The target was a bacterial NAD(P)-binding domain-containing protein.

Target sequence: MKIGIIGAGNIGAVLALRWSEKGHDVRIANSRGPATLADVARETGATAAEARDTVAGAEVIVVTIPEAKVPNLPKDLFAGVAAGVVVIDTGNYYPRQRDGRIDGIEQGLPESRWVEQQIGRPVVKAFNNIYADHLRNRGKPAGEAGRIALPVAGDDPQAKALVMRLVEEMGFDAVDAGTIDDSWRQQPATPVYTADLDAAGLRAGLQQADPVRKPEWRATDASPGTFDAPA

Starting minibinder: MSEEEKDKKYIEKKLKEYLEALKNGESESKATEKFQDDIDKNIKMGQSDAYEIIEELVKKLKGEETKKQVKMLIIVVFVS

In silico complex, binder last:
């Protein structure tokens, strides 16, 4: 499968590695250009490319950049991308720690609804709730005890099913986590966030999630609402 | 001293600097960015190895607030 990854942080690099090992044709981009990704490309097996070339002809696109930087993506980046191409959002909102204040999210939008508004496309939220090290190293064969489950939230059942298959291929149990409106259940500080639960534990944790965002994951007056000036 | 031990000591030093910056009123975003930048530029080990070292150091830390601060740092640096 042709997979384009926008972002070469820890999660982006791990996805590039794991999907390249499975024989997918993976391209990866960052904001600085492919020359800055030579080591990542060599270590992962992915091809370093410009963002436009990374999305061109992709069957799956992954947006895996800091939440505050999503509005910096070129407005027309997805204009030539067919409507059936699946976009995965791996992002998390860290207002005090990285992103600054994002008003839409502070006012109650699920993080991935806000991402959809910025990029003008539906997304599937996945891979946001696991340490990169665990995503790299803790996959197990199907049916093995202790296999970690990962939530997959999205509005399009076919897009969600595709992403769930990619999760399973990587060695994790995929759990349908509902729509993007339900995806707050897998956001930071929820029971499933970085908890490495099996499928039964993950389903219970999704049901037990509290919609009130914890104070340490909310903006303060020192976290102004711009992606260029995080507090 | 091995490259691994040099990197471990460097990580430990930068973690202490992070905690001191927060204690002195520096914003979480600035302290986190500096820690991430220092680690990315100066250690030879991979991100998985750095993550494991910091997790072990958290177990040795005293004080629940200090542990909470470092756990939030780990989340921001190593989940995204």
């Amino acid at each position: 499968m042709k997979i384009g990854i926008i972002g070469a942080g820890n999660i982006g690099a791990v996805l590039a590695l794991r999907w390249s090992e499975k024989g997918h044709d993976v391209r990866i981009a960052n904001s600085r250009g492919p020359a800055t990704l030579a080591d990542v490309a060599r270590e992962t097996g992915a091809t370093a490319a410009e963002a436009r070339d990374t999305v061109a002809g992709a069957e799956v696109i992954v947006v895996t950049i800091p939440e505050a930087k999503v509005p910096n993506l070129p407005k027309d980046l997805f204009a030539g991308v067919a409507a059936g191409v699946v976009v995965i959002d791996t992002g998390n909102y860290y207002p005090r720690q990285r992103d600054g204040r994002i008003d839409g999210i502070e006012q109650g939008l699920p993080e991935s609804r806000w991402v959809e508004q910025q990029i003008g496309r539906p997304v599937v939220k996945a891979f946001n709730n696991i340490y990169a090290d665990h995503l790299r190293n803790r996959g197990k064969p199907a049916g093995e005890a202790g296999r970690i489950a990962l939530p997959v939230a999205g509005d399009d059942p076919q897009a969600k099913a595709l992403v769930m298959r990619l999760v399973e291929e990587m060695g994790f149990d995929a759990v349908d986590a509902g729509t993007i409106d339900d995806s707050w259940r897998q956001q930071p500080a929820t029971p499933v966030y970085t908890a490495d639960l099996d499928a039964a534990g993950l389903r219970a944790g999704l049901q037990q999630a509290d919609p009130v965002r914890k104070p340490e994951w909310r903006a303060t007056d020192a976290s102004p609402g711009t992606f260029d000036a995080p507090a | 001293m091995s490259e691994e031990e040099k990197d471990k000591k460097y990580i430990e030093k930068k973690l202490k600097e992070y905690l001191e910056a927060l204690k002195n009123g520096e914003s979480e975003s600035k302290a986190t960015e500096k820690f991430q930048d220092d680690i990315d530029k100066n250690i030879k080990m991979g991100q998985s190895d750095a993550y494991e070292i910091i997790e072990e150091l958290v177990k040795k830390l005293k004080g629940e607030e200090t542990k909470k601060q470092v756990k939030m740092l780990i989340i921001v640096v190593f989940v995204s």

Nothing was measured in a lab: every structure and outcome came from computer predictions of the complex.

The first variant, E28->N with S29->L in the binder's second helix, ranked worse than the starting design. E28 had formed a salt bridge with target R96 and a hydrogen bond with Q97, while the S29 backbone bonded to that of R96. N28 turned to target G225 instead, and L29 only grazed the target. Losing those polar links probably outweighed the new contacts.

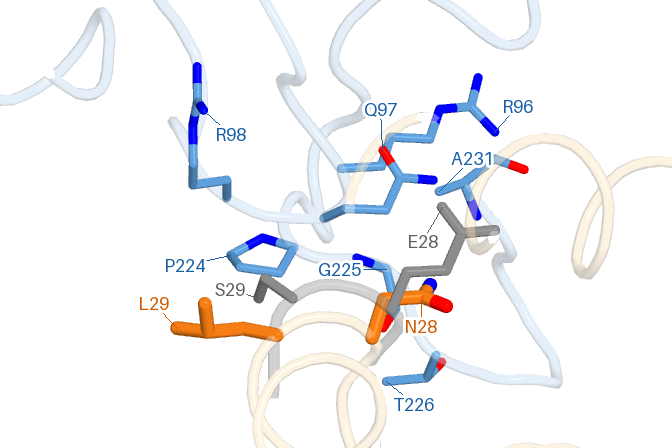
E28->N and S29->L near target R96, Q97 and G225, with old side chains gray, new ones orange and target residues blue. In every panel, a dashed line is a polar contact in that particular model; only those that persist from model to model count as bonds in the text.

Q47->K, in helix 3, left the ranking about level and was not kept. Glutamine and lysine both just brushed target N10, so the added charge apparently found no partner.

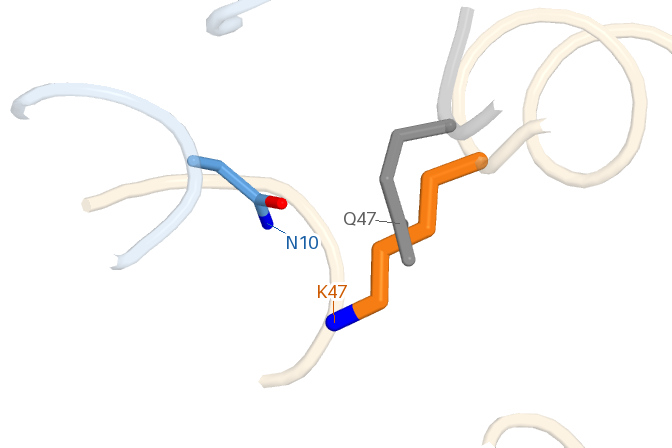
Q47->K beside target N10.

Pairing S48->E in helix 3 with M72->N in helix 4 made the design rank worse. S48 had hydrogen-bonded to target D133; glutamate reached target N137 but put a negative charge beside that aspartate. At binder position 72, the shorter, polar asparagine kept target W217 and lost Q97 and E216. Charge repulsion or thinner packing could each have been responsible.

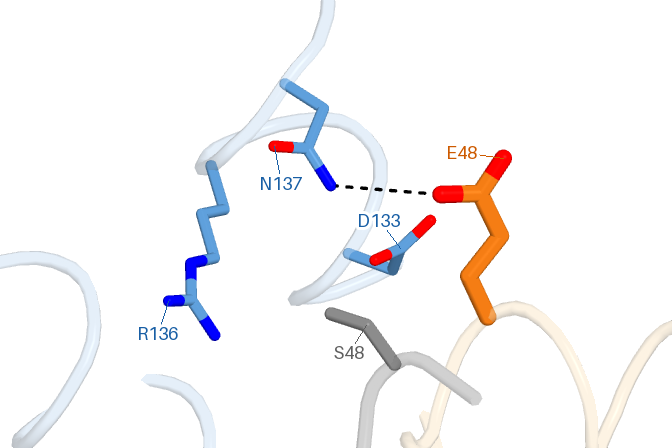
S48->E with target D133, R136 and N137.

A variant carrying K68->N in helix 4 and S80->H at the binder's C-terminus also ranked worse. N68 gave up the salt bridge to target E216. The bulkier H80 lost a backbone hydrogen bond to target N10 and made only glancing contacts around it. The two effects could not be separated.

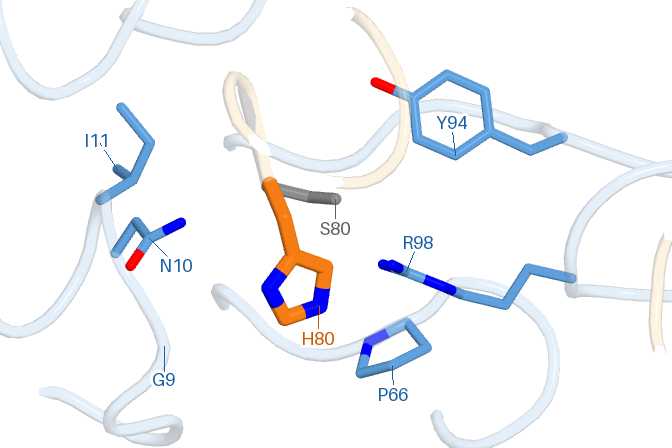
S80->H among target G9, N10, I11, Y94 and R98.

V77->L, in helix 4, ranked better and became the best design so far. Both residues bonded to target N10 through their backbone, so their own contacts did not explain the gain. Binder S80, however, traded its hydrogen bond with N10 for one to the backbone of target T90, suggesting that leucine helped the tail settle differently.

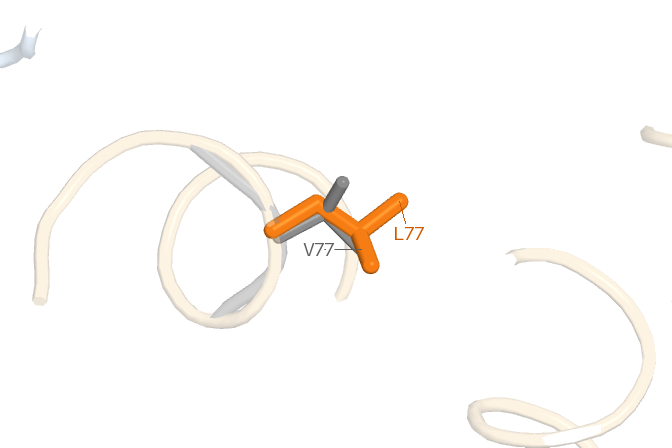
V77->L, with no target residue near enough to draw.

On that background, T32->I in helix 2 and E52->K in helix 3 ranked better again, and both were carried forward. Isoleucine rested against target Q97, which threonine had hardly reached. K52 only skimmed target D133 and N137, but it removed a negative charge from beside D133. Added packing and relief of repulsion were both plausible causes.

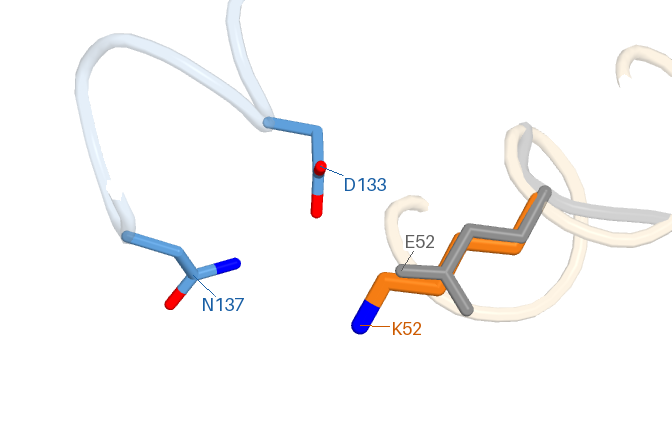
E52->K near target D133 and N137.

Y51->F in helix 3, together with F78->M in helix 4, ranked far worse. Y51 had lain against target Y131, D133 and H134 and hydrogen-bonded to H134. Phenylalanine, which lacks the hydroxyl, held on to Y131 alone. M78 preserved the backbone bond to target A132 and added contact with Y131, so suspicion fell on position 51, although this pair did not isolate it.

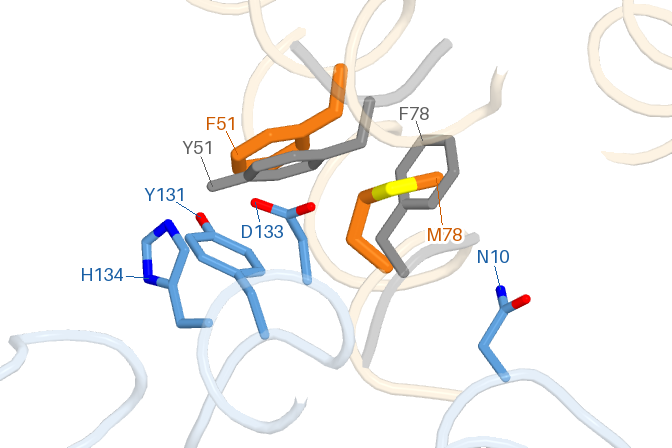
Y51->F and F78->M with target N10, Y131, D133 and H134.

With V76->S and F78->A, both in helix 4, the design ranked far worse. V76 had nestled against target Y94 and Q97, and F78 had shared a backbone bond with target A132. The model could not place this variant reliably, leaving no new contacts to interpret. Stripping hydrophobic bulk from the helix may have undermined its fit.

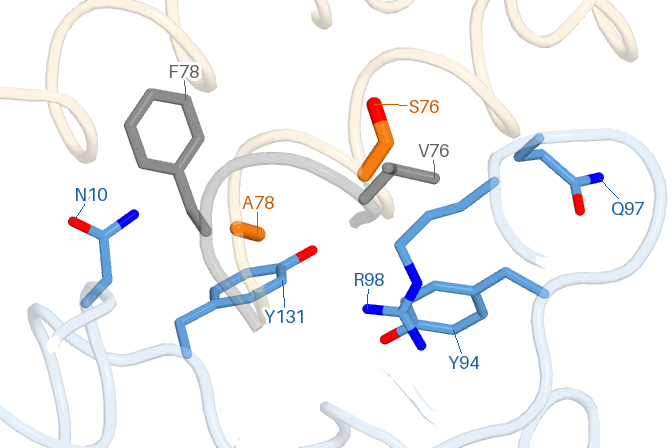
V76->S and F78->A near target N10, Y94, Q97 and Y131.

Combining K68->L in helix 4 with V79->E in the tail gave a far worse ranking. L68 leaned on target E216, which lysine now scarcely reached. V79 had sat against target I130 and Y131; glutamate lost I130 and hydrogen-bonded to target N92 and Y94. Those bonds may not have repaid the cost of taking a charge out of water. Binder Y51 also lost its bond to target H134.

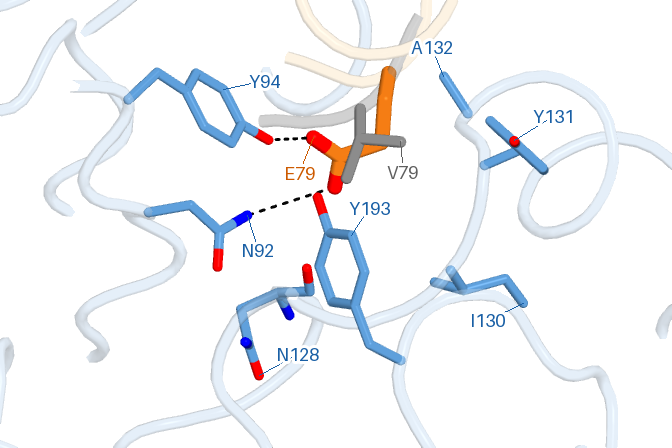
V79->E among target N92, Y94, I130 and Y131.

The charge reversal K59->E, in helix 3, ranked about the same and was set aside. Neither side chain made lasting contact with the target, which likely explained the indifference.

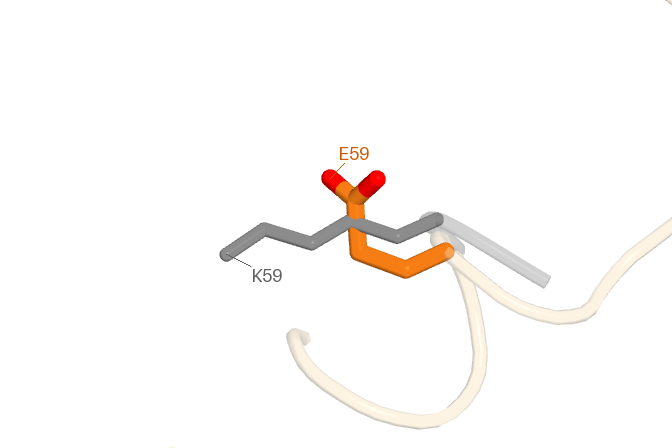
K59->E, with no target residue within drawing distance.

Y51->W, made alone, ranked far worse than the best design so far. Tryptophan still touched target Y131, D133 and H134, but the hydrogen bond to H134 disappeared, as did the bonds from binder S80 to target T90. Taken with the phenylalanine variant, this suggested that an aromatic ring was insufficient and that tyrosine's hydroxyl mattered.

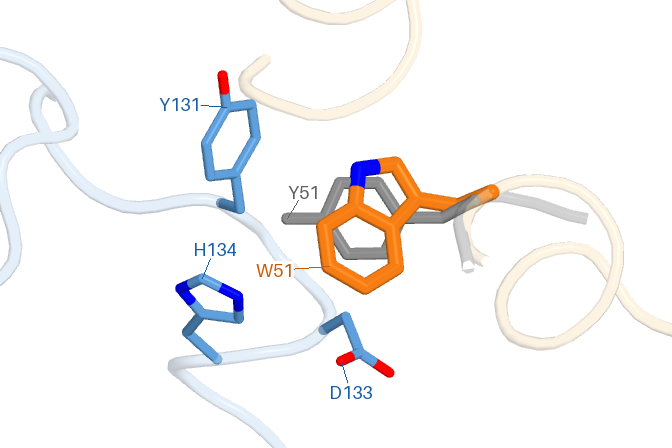
Y51->W against target Y131, D133 and H134.

Next, I54->L in helix 3 and M72->I in helix 4 ranked better, and both joined the best design so far. Methionine had been contacting target E216 and W217; the branched isoleucine reached Q97 as well, and binder V76 regained contact with W217. Snugger packing was a reasonable explanation. Position 54 had no stable target contact before or after, but an effect within the binder could not be excluded.

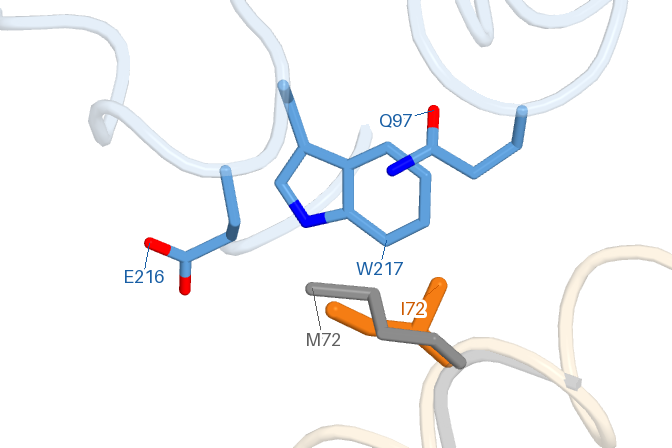
M72->I with target Q97, E216 and W217.

K52->M in helix 3 plus I75->K in helix 4 made little difference to the ranking, and neither was adopted. M52 lost a faint contact with target D133, hinting that position 52 needed no positive charge. K75 exchanged packing against target Y94 for Y193, retained Y131 and W217, and hydrogen-bonded to Y131. Lysine's long carbon chain perhaps stood in for isoleucine among these rings.

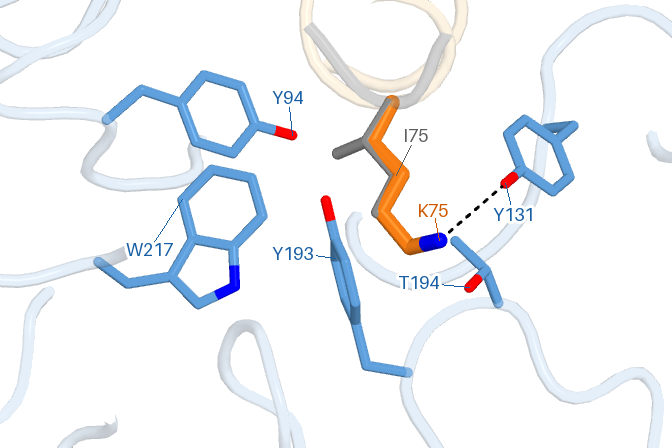
I75->K among target Y94, Y131, Y193 and W217.

When Y51->W was combined with S80->L, the variant ranked far worse. Tryptophan again lacked the bond to target H134. By now S80 was tucked against target I11 and T90, bonding to T64 and T90 through its side chain and to N92 and Y94 through its backbone. Leucine, larger and without a hydroxyl, swapped that whole network for contact with target R98. Its share of the damage was uncertain, since Y51->W alone had caused a large drop.

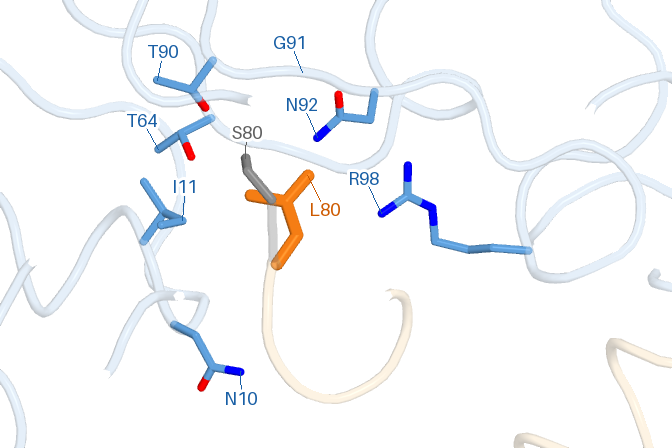
S80->L near target I11, T64, T90, N92 and R98.

Reverting I32->T left the ranking essentially unchanged, and I32 stayed. The contact with target Q97 faded at no evident cost. This pointed to E52->K as the likelier source of the earlier paired gain, although the background had since changed.

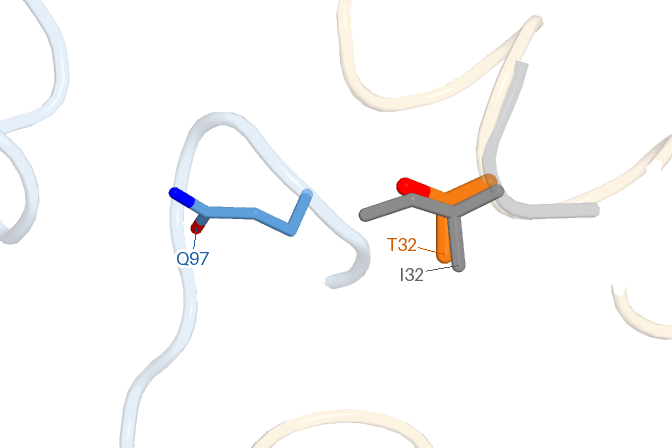
I32->T beside target Q97.

The same reversion, I32->T, accompanied by K68->Q, also ranked on a par with the best design so far and was not retained. Threonine again loosened the contact with target Q97, while Q68 replaced a marginal contact with target E216 by a hydrogen bond. Such a bond may add little when water can satisfy both partners.

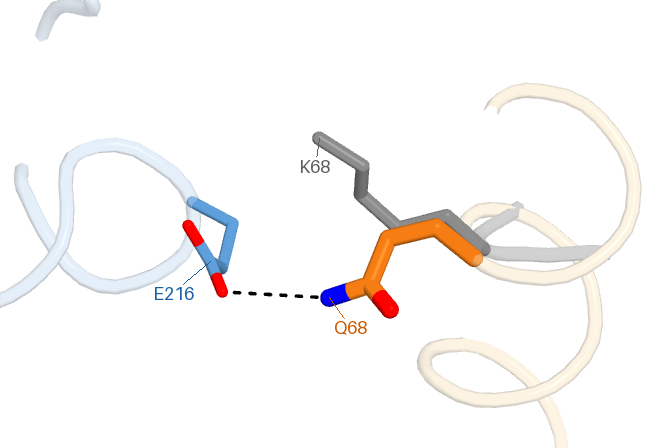
K68->Q beside target E216.

S48->N and E55->I, both in helix 3, ranked about the same and were left out. Asparagine lost serine's hydrogen bond to target D133, only brushing it, R136 and N137. I55 dropped a slight contact with target Y131. Neither original interaction appeared essential.

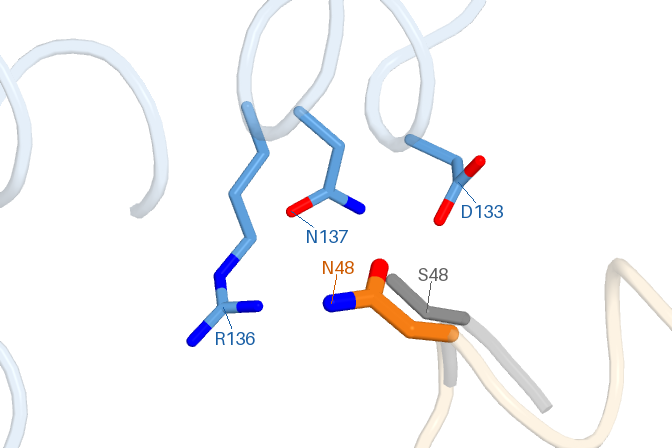
S48->N with target D133, R136 and N137.

The best design overall carried T32->I, E52->K, I54->L, M72->I and V77->L. It ranked far better than the start, and its interface was predicted with confidence.

Final sequence: MSEEEKDKKYIEKKLKEYLEALKNGESESKAIEKFQDDIDKNIKMGQSDAYKILEELVKKLKGEETKKQVKILIIVLFVS

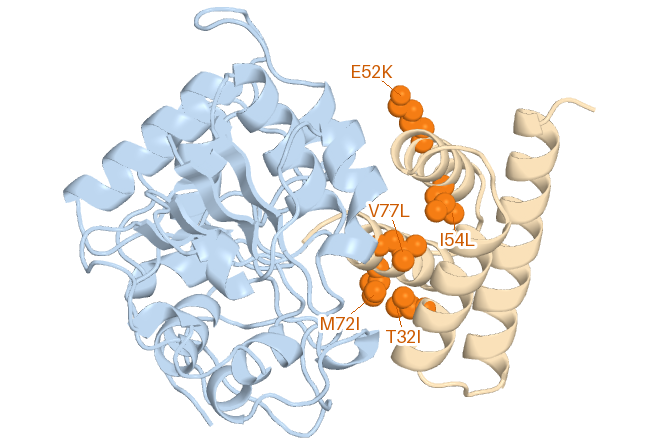
The final complex, with the target pale blue, the binder pale orange and side chains that differ from the start as orange spheres.

For this target, the predictions favored a binder anchored by Y51, helix 4 and the tail. The clearest preference was tyrosine at 51, hydrogen-bonded to target H134. Hydrophobic I72, I74, I75, V76 and V79 covered the target's aromatic surface around Y94, Y131 and W217, although lysine at 75 was tolerated in one pair. Leucine was preferred to valine at 77, the backbones of L77 and F78 bonded to target N10 and A132, and a small polar serine at 80 appeared to suit the site around target T64 and T90. On helix 2, E28 and S29 held target R96 and Q97.

The predictions argued against acidic residues at binder positions 48 and 52 near target D133, other aromatics at 51, small or polar replacements at 72, 76 and 78, a negative charge at 79 and bulk at 80. Apart from tryptophan at 51, these warnings rested on paired mutations and remained inferences. Binder positions 32, 47, 55 and 59 accepted the alternatives tried with little predicted effect.